# Designing a minibinder against an MPN domain-containing protein

The target was an MPN domain-containing protein from Pseudomonadota, possibly one domain of a longer chain. Its site lay along two helices and their adjoining loops, with a hydrophobic centre and charged edges.

Target sequence: MSMREMPAEYSAPVRKRSKKYLEEEKIVNQALSILRTRLRKGGKESLTNPCAAINVVKLALAEEEKEVFGVLFLDTRHRLISFERLFTGTVDGASVYPREVVKRALKLNAAAVIFAHNHPSGVPKPSDADERITERLQAALTMVDVRVLDHVIVGGLSHASFAQMGLI

Starting design, a 79-residue helical minibinder: MRELTPEERENERIIREAKEKYKELYPGEDPAAEIIDLMEHLEDLELRRGALRRMGRGIRRQKPNNPEARDFARWLEEQ

Structure prediction before any mutation:
């Protein structure tokens, strides 16, 4: 159940959705579907090409008003199995539980992952908390033979990649 | 409280043994302890067996020259 389906007694103001807004949402979701399909096929759109992964996370997370932590789960050839939003609601950094990430990786039989989250501030710079949680997650996933390839932070239309910054 | 099924008792035994062997190899706190505790929540036997095999491969990679780690990894893969 999404926030958009909240009961009538929900206290926050609710903005009426225009036909134009709904059509724009459809276009974004179609773009995401196309990019996910390309990532599932591999090749030039594989996650050895970071642009495709970055585009997926930007489209999926850029307009989130809260911090959302997601994971791209990948197979042995680094093709996309799924992108899943796992944690929400923590402004000081994602409240991220390594055991839950490991559980999903095991259920999906993932061989590798890319972490993603957004900064609602619009500034994608990694915090110290982001670096610490990434270390914890990597240690946990290494124990079950799952490789961490990157952590991508989205700030509006900008991004930061731990791999490109040498932080992984 | 209700009695454990035979399958639940076997899972509990395997996890207890894994925790004991793990503590011998990794004294002190380690993120891997969280993973062993996770095994208590994997009721699907096939999923658990896959997780144990992965853990064995992970330990082999972390401690390739440790005979005790190699033996533990083999034990994990056989469960």
């Amino acid at each position: 159940m999404s926030m958009r389906e909240m009961p009538a007694e929900y206290s926050a103001p609710v903005r009426k959705r225009s036909k134009k807004y709904l059509e724009e949402e459809k276009i974004v979701n179609q773009a995401l579907s196309i990019l996910r399909t390309r990532l599932r096929k591999g090749g030039k759109e594989s996650l050895t090409n970071p642009c495709a992964a970055i585009n997926v996370v930007k489209l999926a997370l850029a307009e989130e008003e809260k911090e959302v932590f997601g994971v791209l789960f990948l197979d042995t050839r680094h093709r996309l199995i799924s992108f899943e939003r796992l944690f929400t609601g923590t402004v000081d950094g994602a409240s991220v539980y390594p055991r839950e990430v490991v559980k999903r990786a095991l259920k999906l039989n993932a061989a590798a992952v890319i972490f993603a989250h957004n900064h609602p501030s619009g500034v994608p710079k990694p915090s110290d908390a982001d670096e610490r949680i990434t270390e914890r997650l990597q240690a946990a996933l290494t124990m079950v033979d799952v490789r961490v390839l990157d952590h991508v932070i989205v700030g509006g239309l900008s991004h930061a990649s731990f791999a490109q910054m040498g932080l992984i | 409280m209700r009695e454990l099924t035979p399958e639940e008792r076997e899972n509990e035994r395997i996890i207890r043994e894994a925790k004991e062997k793990y503590k011998e190899l990794y004294p002190g706190e380690d993120p891997a302890a969280e993973i062993i505790d996770l095994m208590e929540h994997l009721e699907d036997l096939e999923l658990r067996r896959g997780a144990l095999r992965r853990m064995g491969r992970g330990i082999r990679r972390q401690k390739p020259n440790n005979p005790e780690a190699r033996d533990f990894a083999r034990w994990l893969e056989e469960q």

The target's V102, L106, A140, M143 and V144 formed the centre, with R99, K103, K107, R136 and D145 around it. The binder approached mainly through its helices 2 and 3. All structures and outcomes here were computed, and none was measured in an experiment. Each variant was made from, and compared with, the best design so far, called the reference. Mutations always refer to the binder.

## Around the target's M143

The first variant, Y26L, changed a loop tyrosine that only grazed the target's M143. It scored below the starting design. The model could not place it confidently on the target. So light a contact hardly explained this, though the ring may have helped shape the binder's loop.

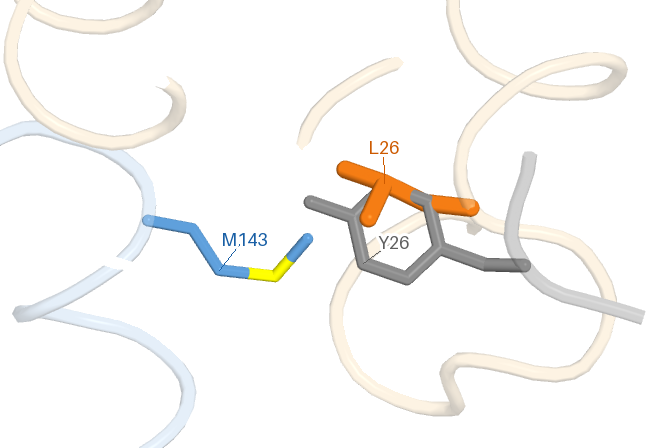
Y26L near the target's M143, with the old side chain in gray, the new one in orange and target residues in blue. Only one of the repeated predictions is pictured each time, with dashes for its possible hydrogen bonds; only those that persist from model to model count as bonds in the text.

In P31R+L47I+M55F, the helix 2 proline had brushed the target's A139 and A140, while in helix 3, L47 had rested on the target's L106 and K107, and M55 on its M143. This variant also scored below the start, and its position on the target was uncertain. A long, charged arginine may have suited the alanine surface poorly, but either helix 3 mutation could have been responsible.

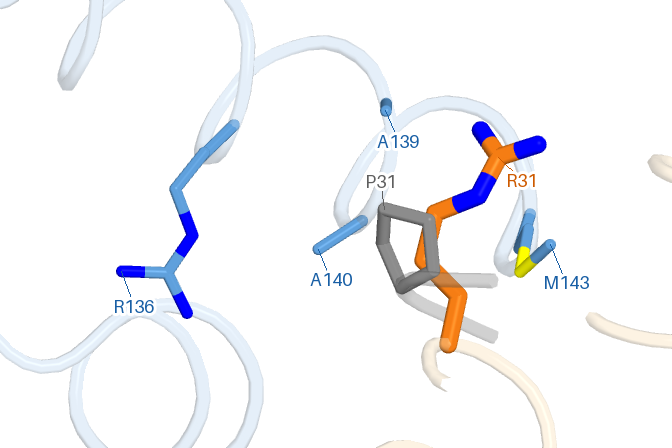
P31R with the target's R136, A139, A140 and M143.

Y22F+P31Y+I59L changed the same proline, a helix 1 tyrosine lying against the target's M143, and a helix 3 isoleucine with no lasting target contact. The score fell below the reference's. F22 kept the M143 contact, Y31 covered the target's A139, A140 and M143, and L59 just reached M143. Added contact had not made a better design, and the contacts did not reveal why.

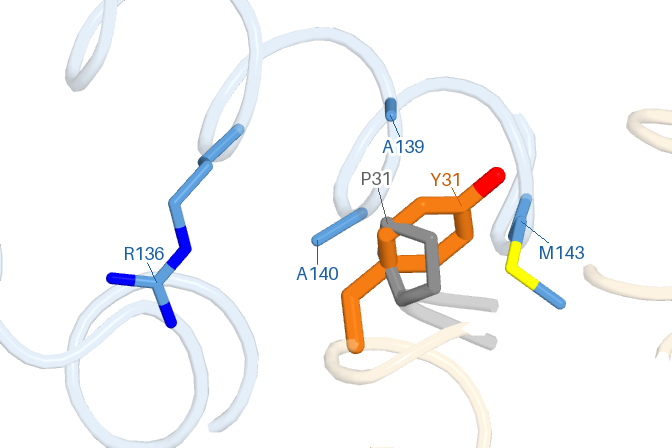
P31Y with the target's R136, A139, A140 and M143.

## The charged edges

Y22F+H41E+M55I altered two binder residues that sat against the target's M143, along with a helix 2 histidine that skimmed its R99. It scored above the starting design and became the reference. E41 formed salt bridges with the target's R99 and K103, F22 stayed on M143, and I55 lightly touched M143 and V144. Elsewhere, the binder's E34 lost its salt bridge to the target's R136. An acid facing a basic patch was a plausible source of the gain, although the mutations were not tested separately.

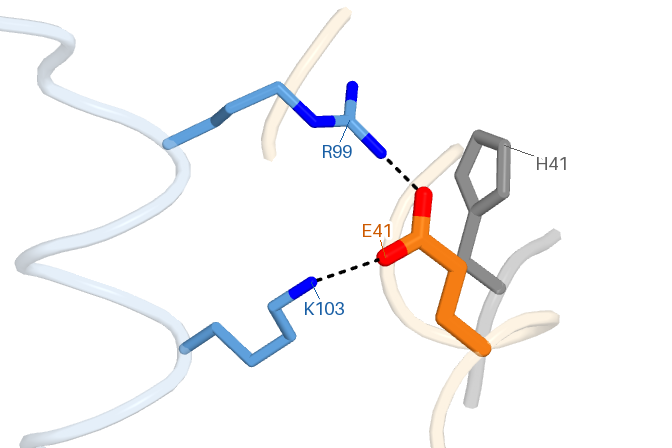
H41E with the target's R99 and K103.

R57E reversed the charge of a helix 3 arginine that lay against the target's D145 and formed a salt bridge with it. The variant scored far below the reference. E57 still sat against D145, now placing negative charge beside negative charge. Trading attraction for repulsion probably caused the drop, which came even though the binder's E34 regained its bridge to R136.

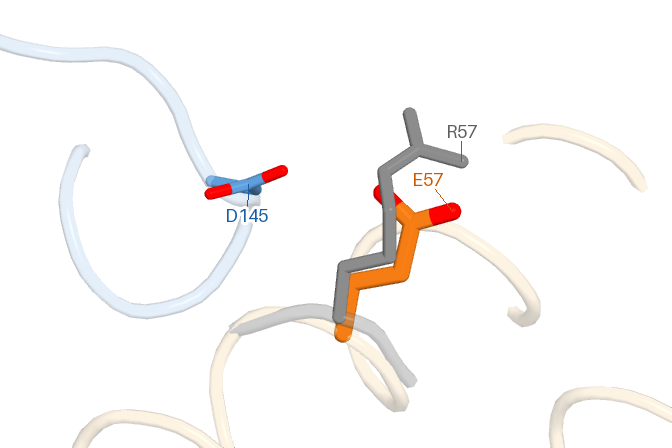
R57E beside the target's D145.

## Helix 2 and the surrounding contacts

I15V+D30E+P31A changed one residue in helix 1 and two at the start of helix 2, none of which touched the target consistently in the reference. Scoring above that design, it replaced it. V15 and E30 made no steady contact, but A31 settled against the target's A139, A140 and M143, and the binder's E34 again paired with R136. A methyl group may have fitted this shallow surface better than proline, arginine or tyrosine, though position 31 was never changed alone.

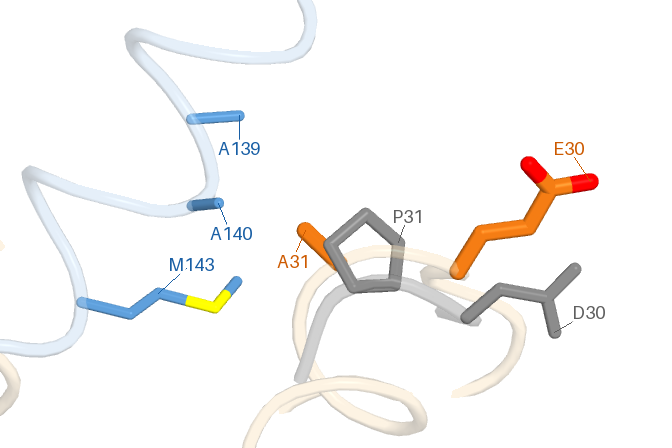
P31A and D30E, with the target's A139, A140 and M143.

In A32S+G58A+E77I, the helix 2 alanine had packed against the target's M143, and the helix 3 glycine had lightly touched its T142, M143 and D145. E77, in helix 4, had no regular target contact. The result was a score far below the reference, with no reliable placement of the binder. A hydroxyl beside methionine, or an added methyl where helix 3 passed close to the target, could have disturbed the fit.

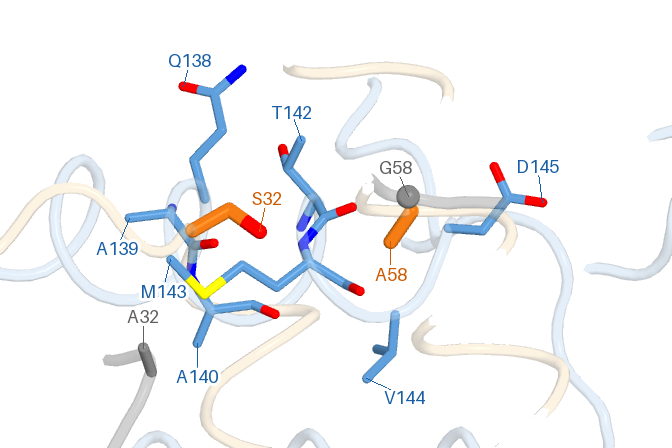
G58A and A32S laid onto the earlier design's pose, with target residues including T142, M143, V144 and D145.

Y26E+D37S+R54P replaced the loop tyrosine, now resting on the target's M143, a helix 2 aspartate that grazed its R99, and a helix 3 arginine. That arginine had hydrogen-bonded to the target's N109 and to the backbone of A110, V144 and D145, while lying against V144. This combination too scored far below the reference, and the model found no convincing arrangement for the pair. Proline could not supply those bonds and tends to break helices, making R54P a likely contributor, though the other mutations may have added to the loss.

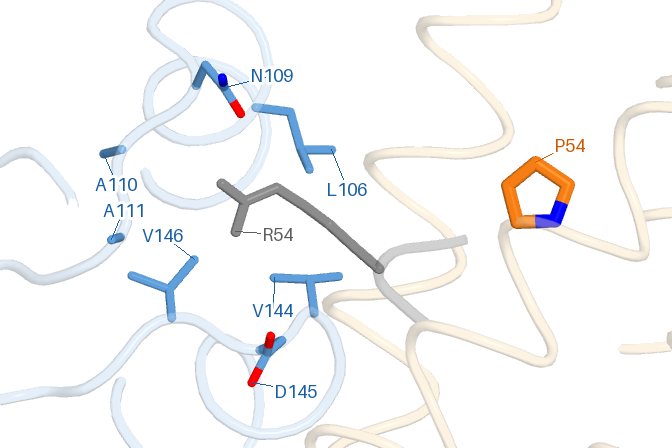
R54P laid onto the earlier design's pose, with target residues including N109, A110, V144 and D145.

E29D shortened an acidic loop residue that only brushed the target's M143. It scored about level with the reference and was not kept. D29 touched M143 just as lightly. The binder's F22 and A31 lost some packing, while its L42 reached the target's K107. Side-chain length seemed to matter little at this peripheral position.

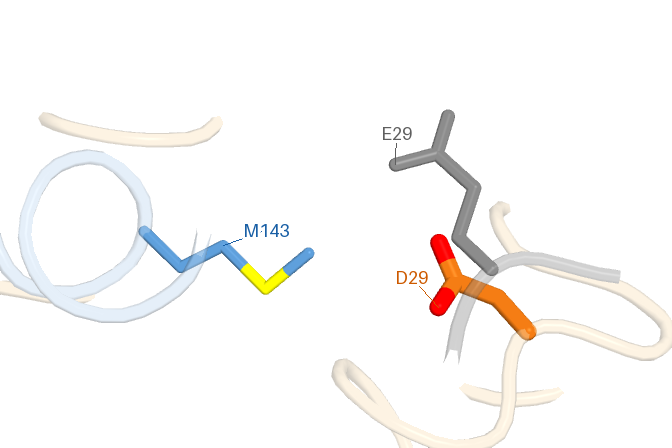
E29D near the target's M143.

I35T+M39F+E41R lay entirely within helix 2. I35 had packed on the target's V102, M143 and V144, M39 had made no steady contact, and E41 had bridged to the target's R99 and K103. The score dropped far below the reference. T35 retained only M143, F39 gained no lasting contact, and R41 brought positive charge close to R99. Both thinner hydrophobic packing and charge repulsion were plausible causes, and this variant could not separate them.

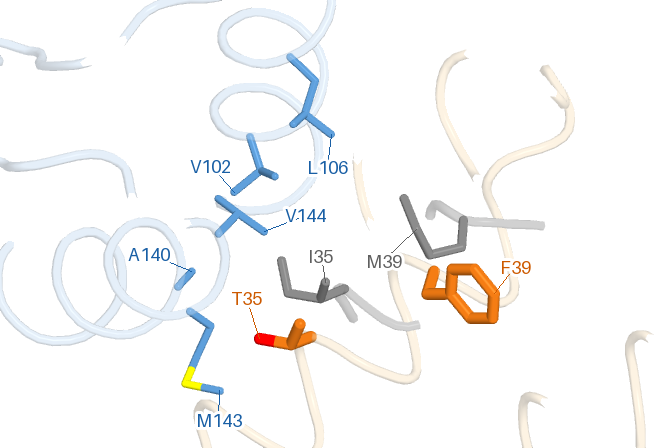
I35T and M39F, with the target's V102, L106, A140, M143 and V144.

## The face of helix 3

A51L enlarged an alanine that sat against the target's L106. It scored above the reference and was carried forward. L51 packed on the same leucine, probably filling the hydrophobic space more completely. On helix 2, the binder's E34 and D37 now lay against the target's R99, with D37 forming a salt bridge, so a small shift of the whole binder may also have helped.

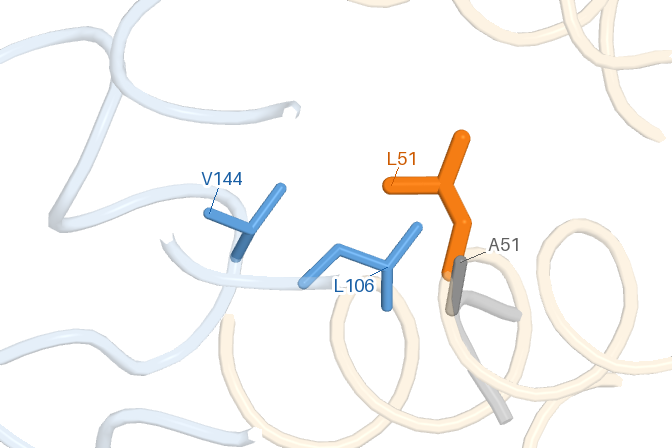
A51L with the target's L106 and V144.

R54F put an aromatic ring in place of the arginine that lay on the target's V144 and hydrogen-bonded to its N109 and the backbone of A110 and V144. This variant scored far below the reference. No dependable pose emerged. Phenylalanine, like proline, has no side-chain hydrogen-bond donors, suggesting that the target's loop needed the arginine's polar tip and that hydrophobic bulk was no substitute.

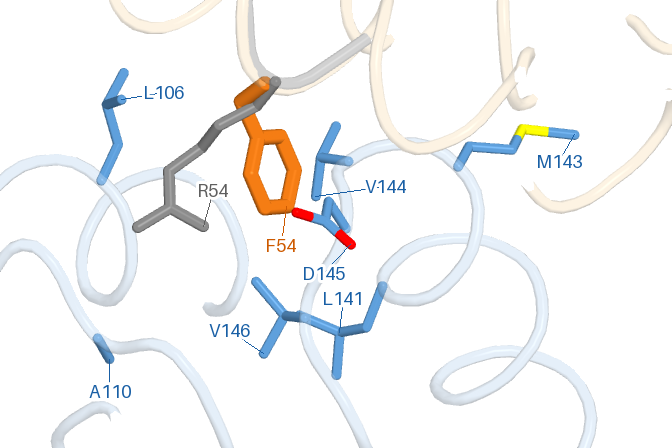
R54F laid onto the earlier design's pose, with target residues including L106, A110, V144 and D145.

G58A, this time alone, added a methyl to the glycine that skimmed the target's T142, M143 and D145. Its score was far below the reference's, and the binder could not be positioned with confidence. Alanine normally favors a helix more than glycine does, so lack of room at the interface was the likelier reason. This mutation could by itself have accounted for the drop with A32S+G58A+E77I, leaving the effects of its companions unknown.

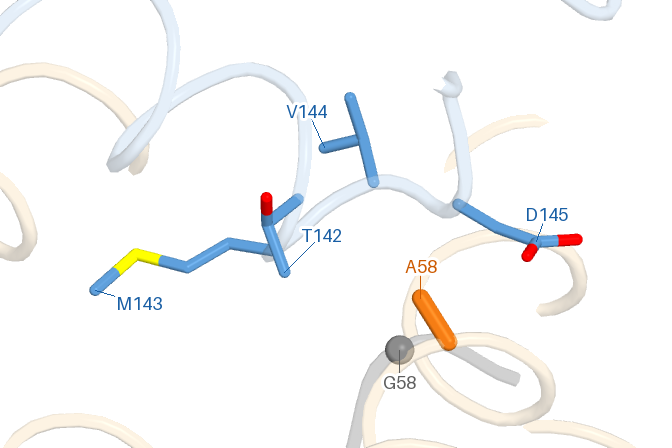
G58A laid onto the earlier design's pose, with the target's T142, M143, V144 and D145.

## The rim near R136, T142 and D145

Before Y26W+E30L+Q62R, the binder's Y26 lay on the target's M143, E30 had come to form a salt bridge with its R136, and Q62 in helix 3 rested on its T142. The variant scored below the reference. W26 had no steady contact, L30 lay against the target's E135, R136 and A139, and R62 only grazed T142 and M143. The binder's D37 also lost its bridge to R99. Looser packing around T142 and M143 may have contributed, but no single mutation could be blamed.

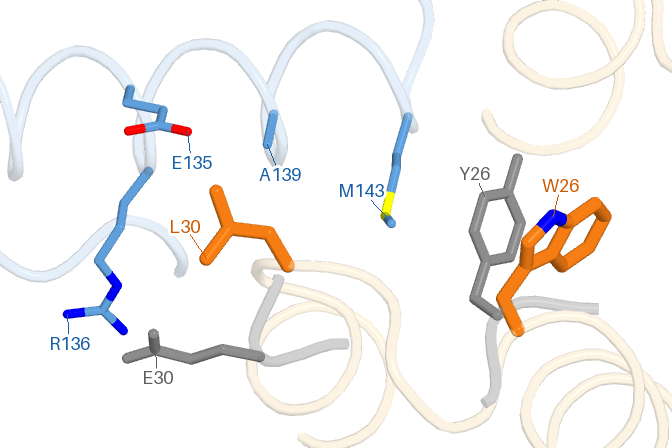
E30L and Y26W, with the target's E135, R136, A139 and M143.

E29R+E30F+R61Q changed the loop glutamate, by then packed on the target's M143, the glutamate paired with its R136, and a helix 3 arginine paired with its D145. It scored about the same as the reference, which stayed in place. R29 brushed M143, F30 lay on the target's P98 and R136, and Q61 hydrogen-bonded to D145. These rim salt bridges appeared replaceable when other contacts took over, although gains and losses may have cancelled.

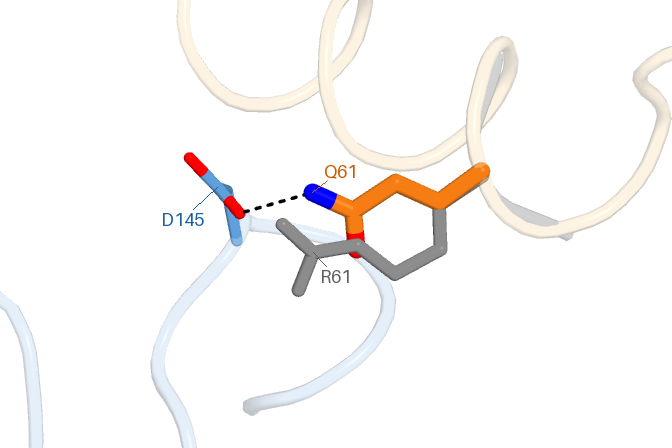
R61Q beside the target's D145.

## The whole interface

The best design overall was the A51L variant, carrying I15V+Y22F+D30E+P31A+H41E+A51L+M55I relative to the start. It scored far above the starting design, and its interface was predicted with confidence.

Final design: MRELTPEERENERIVREAKEKFKELYPGEEAAAEIIDLMEELEDLELRRGLLRRIGRGIRRQKPNNPEARDFARWLEEQ

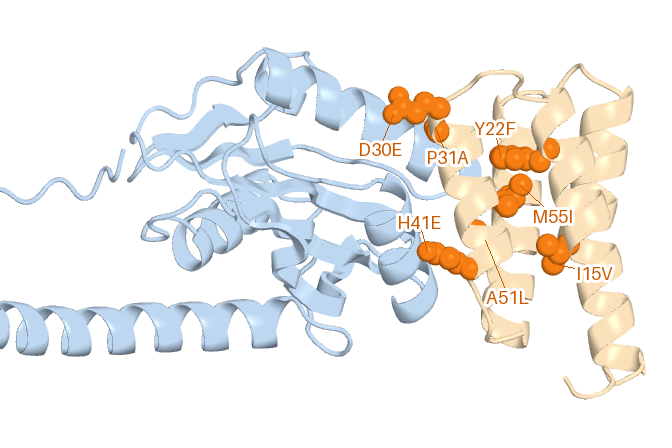
The final complex, with the target in pale blue, the binder in pale orange and side chains that differ from the start as orange spheres.

## What this target wants from a binder

The predictions favored a close hydrophobic fit over the target's V102, L106, M143 and V144. The binder's I35, L38, L47 and L51 supplied much of it, with F22, Y26, A31 and A32 gathered around M143. Single mutations supported leucine over alanine at binder position 51, tyrosine over leucine at 26, and glycine over alanine at 58. A small residue at 31 was favored on less direct evidence.

Around that centre, the predictions favored arginine at binder position 54, donating hydrogen bonds to the target's N109 and nearby backbone, and arginine at 57, opposite its D145. Acids at 37 and 41 appeared to suit the target's R99 and K103, while binder positions 29, 30 and 61 looked more tolerant.

The changes to avoid, according to these predictions, were adding a side chain at 58, removing the hydrogen-bond donors at 54, and putting an acid at 57. Variants with a positive charge at 41 and a smaller, polar residue at 35 were also disfavored, although those two changes were only tested together.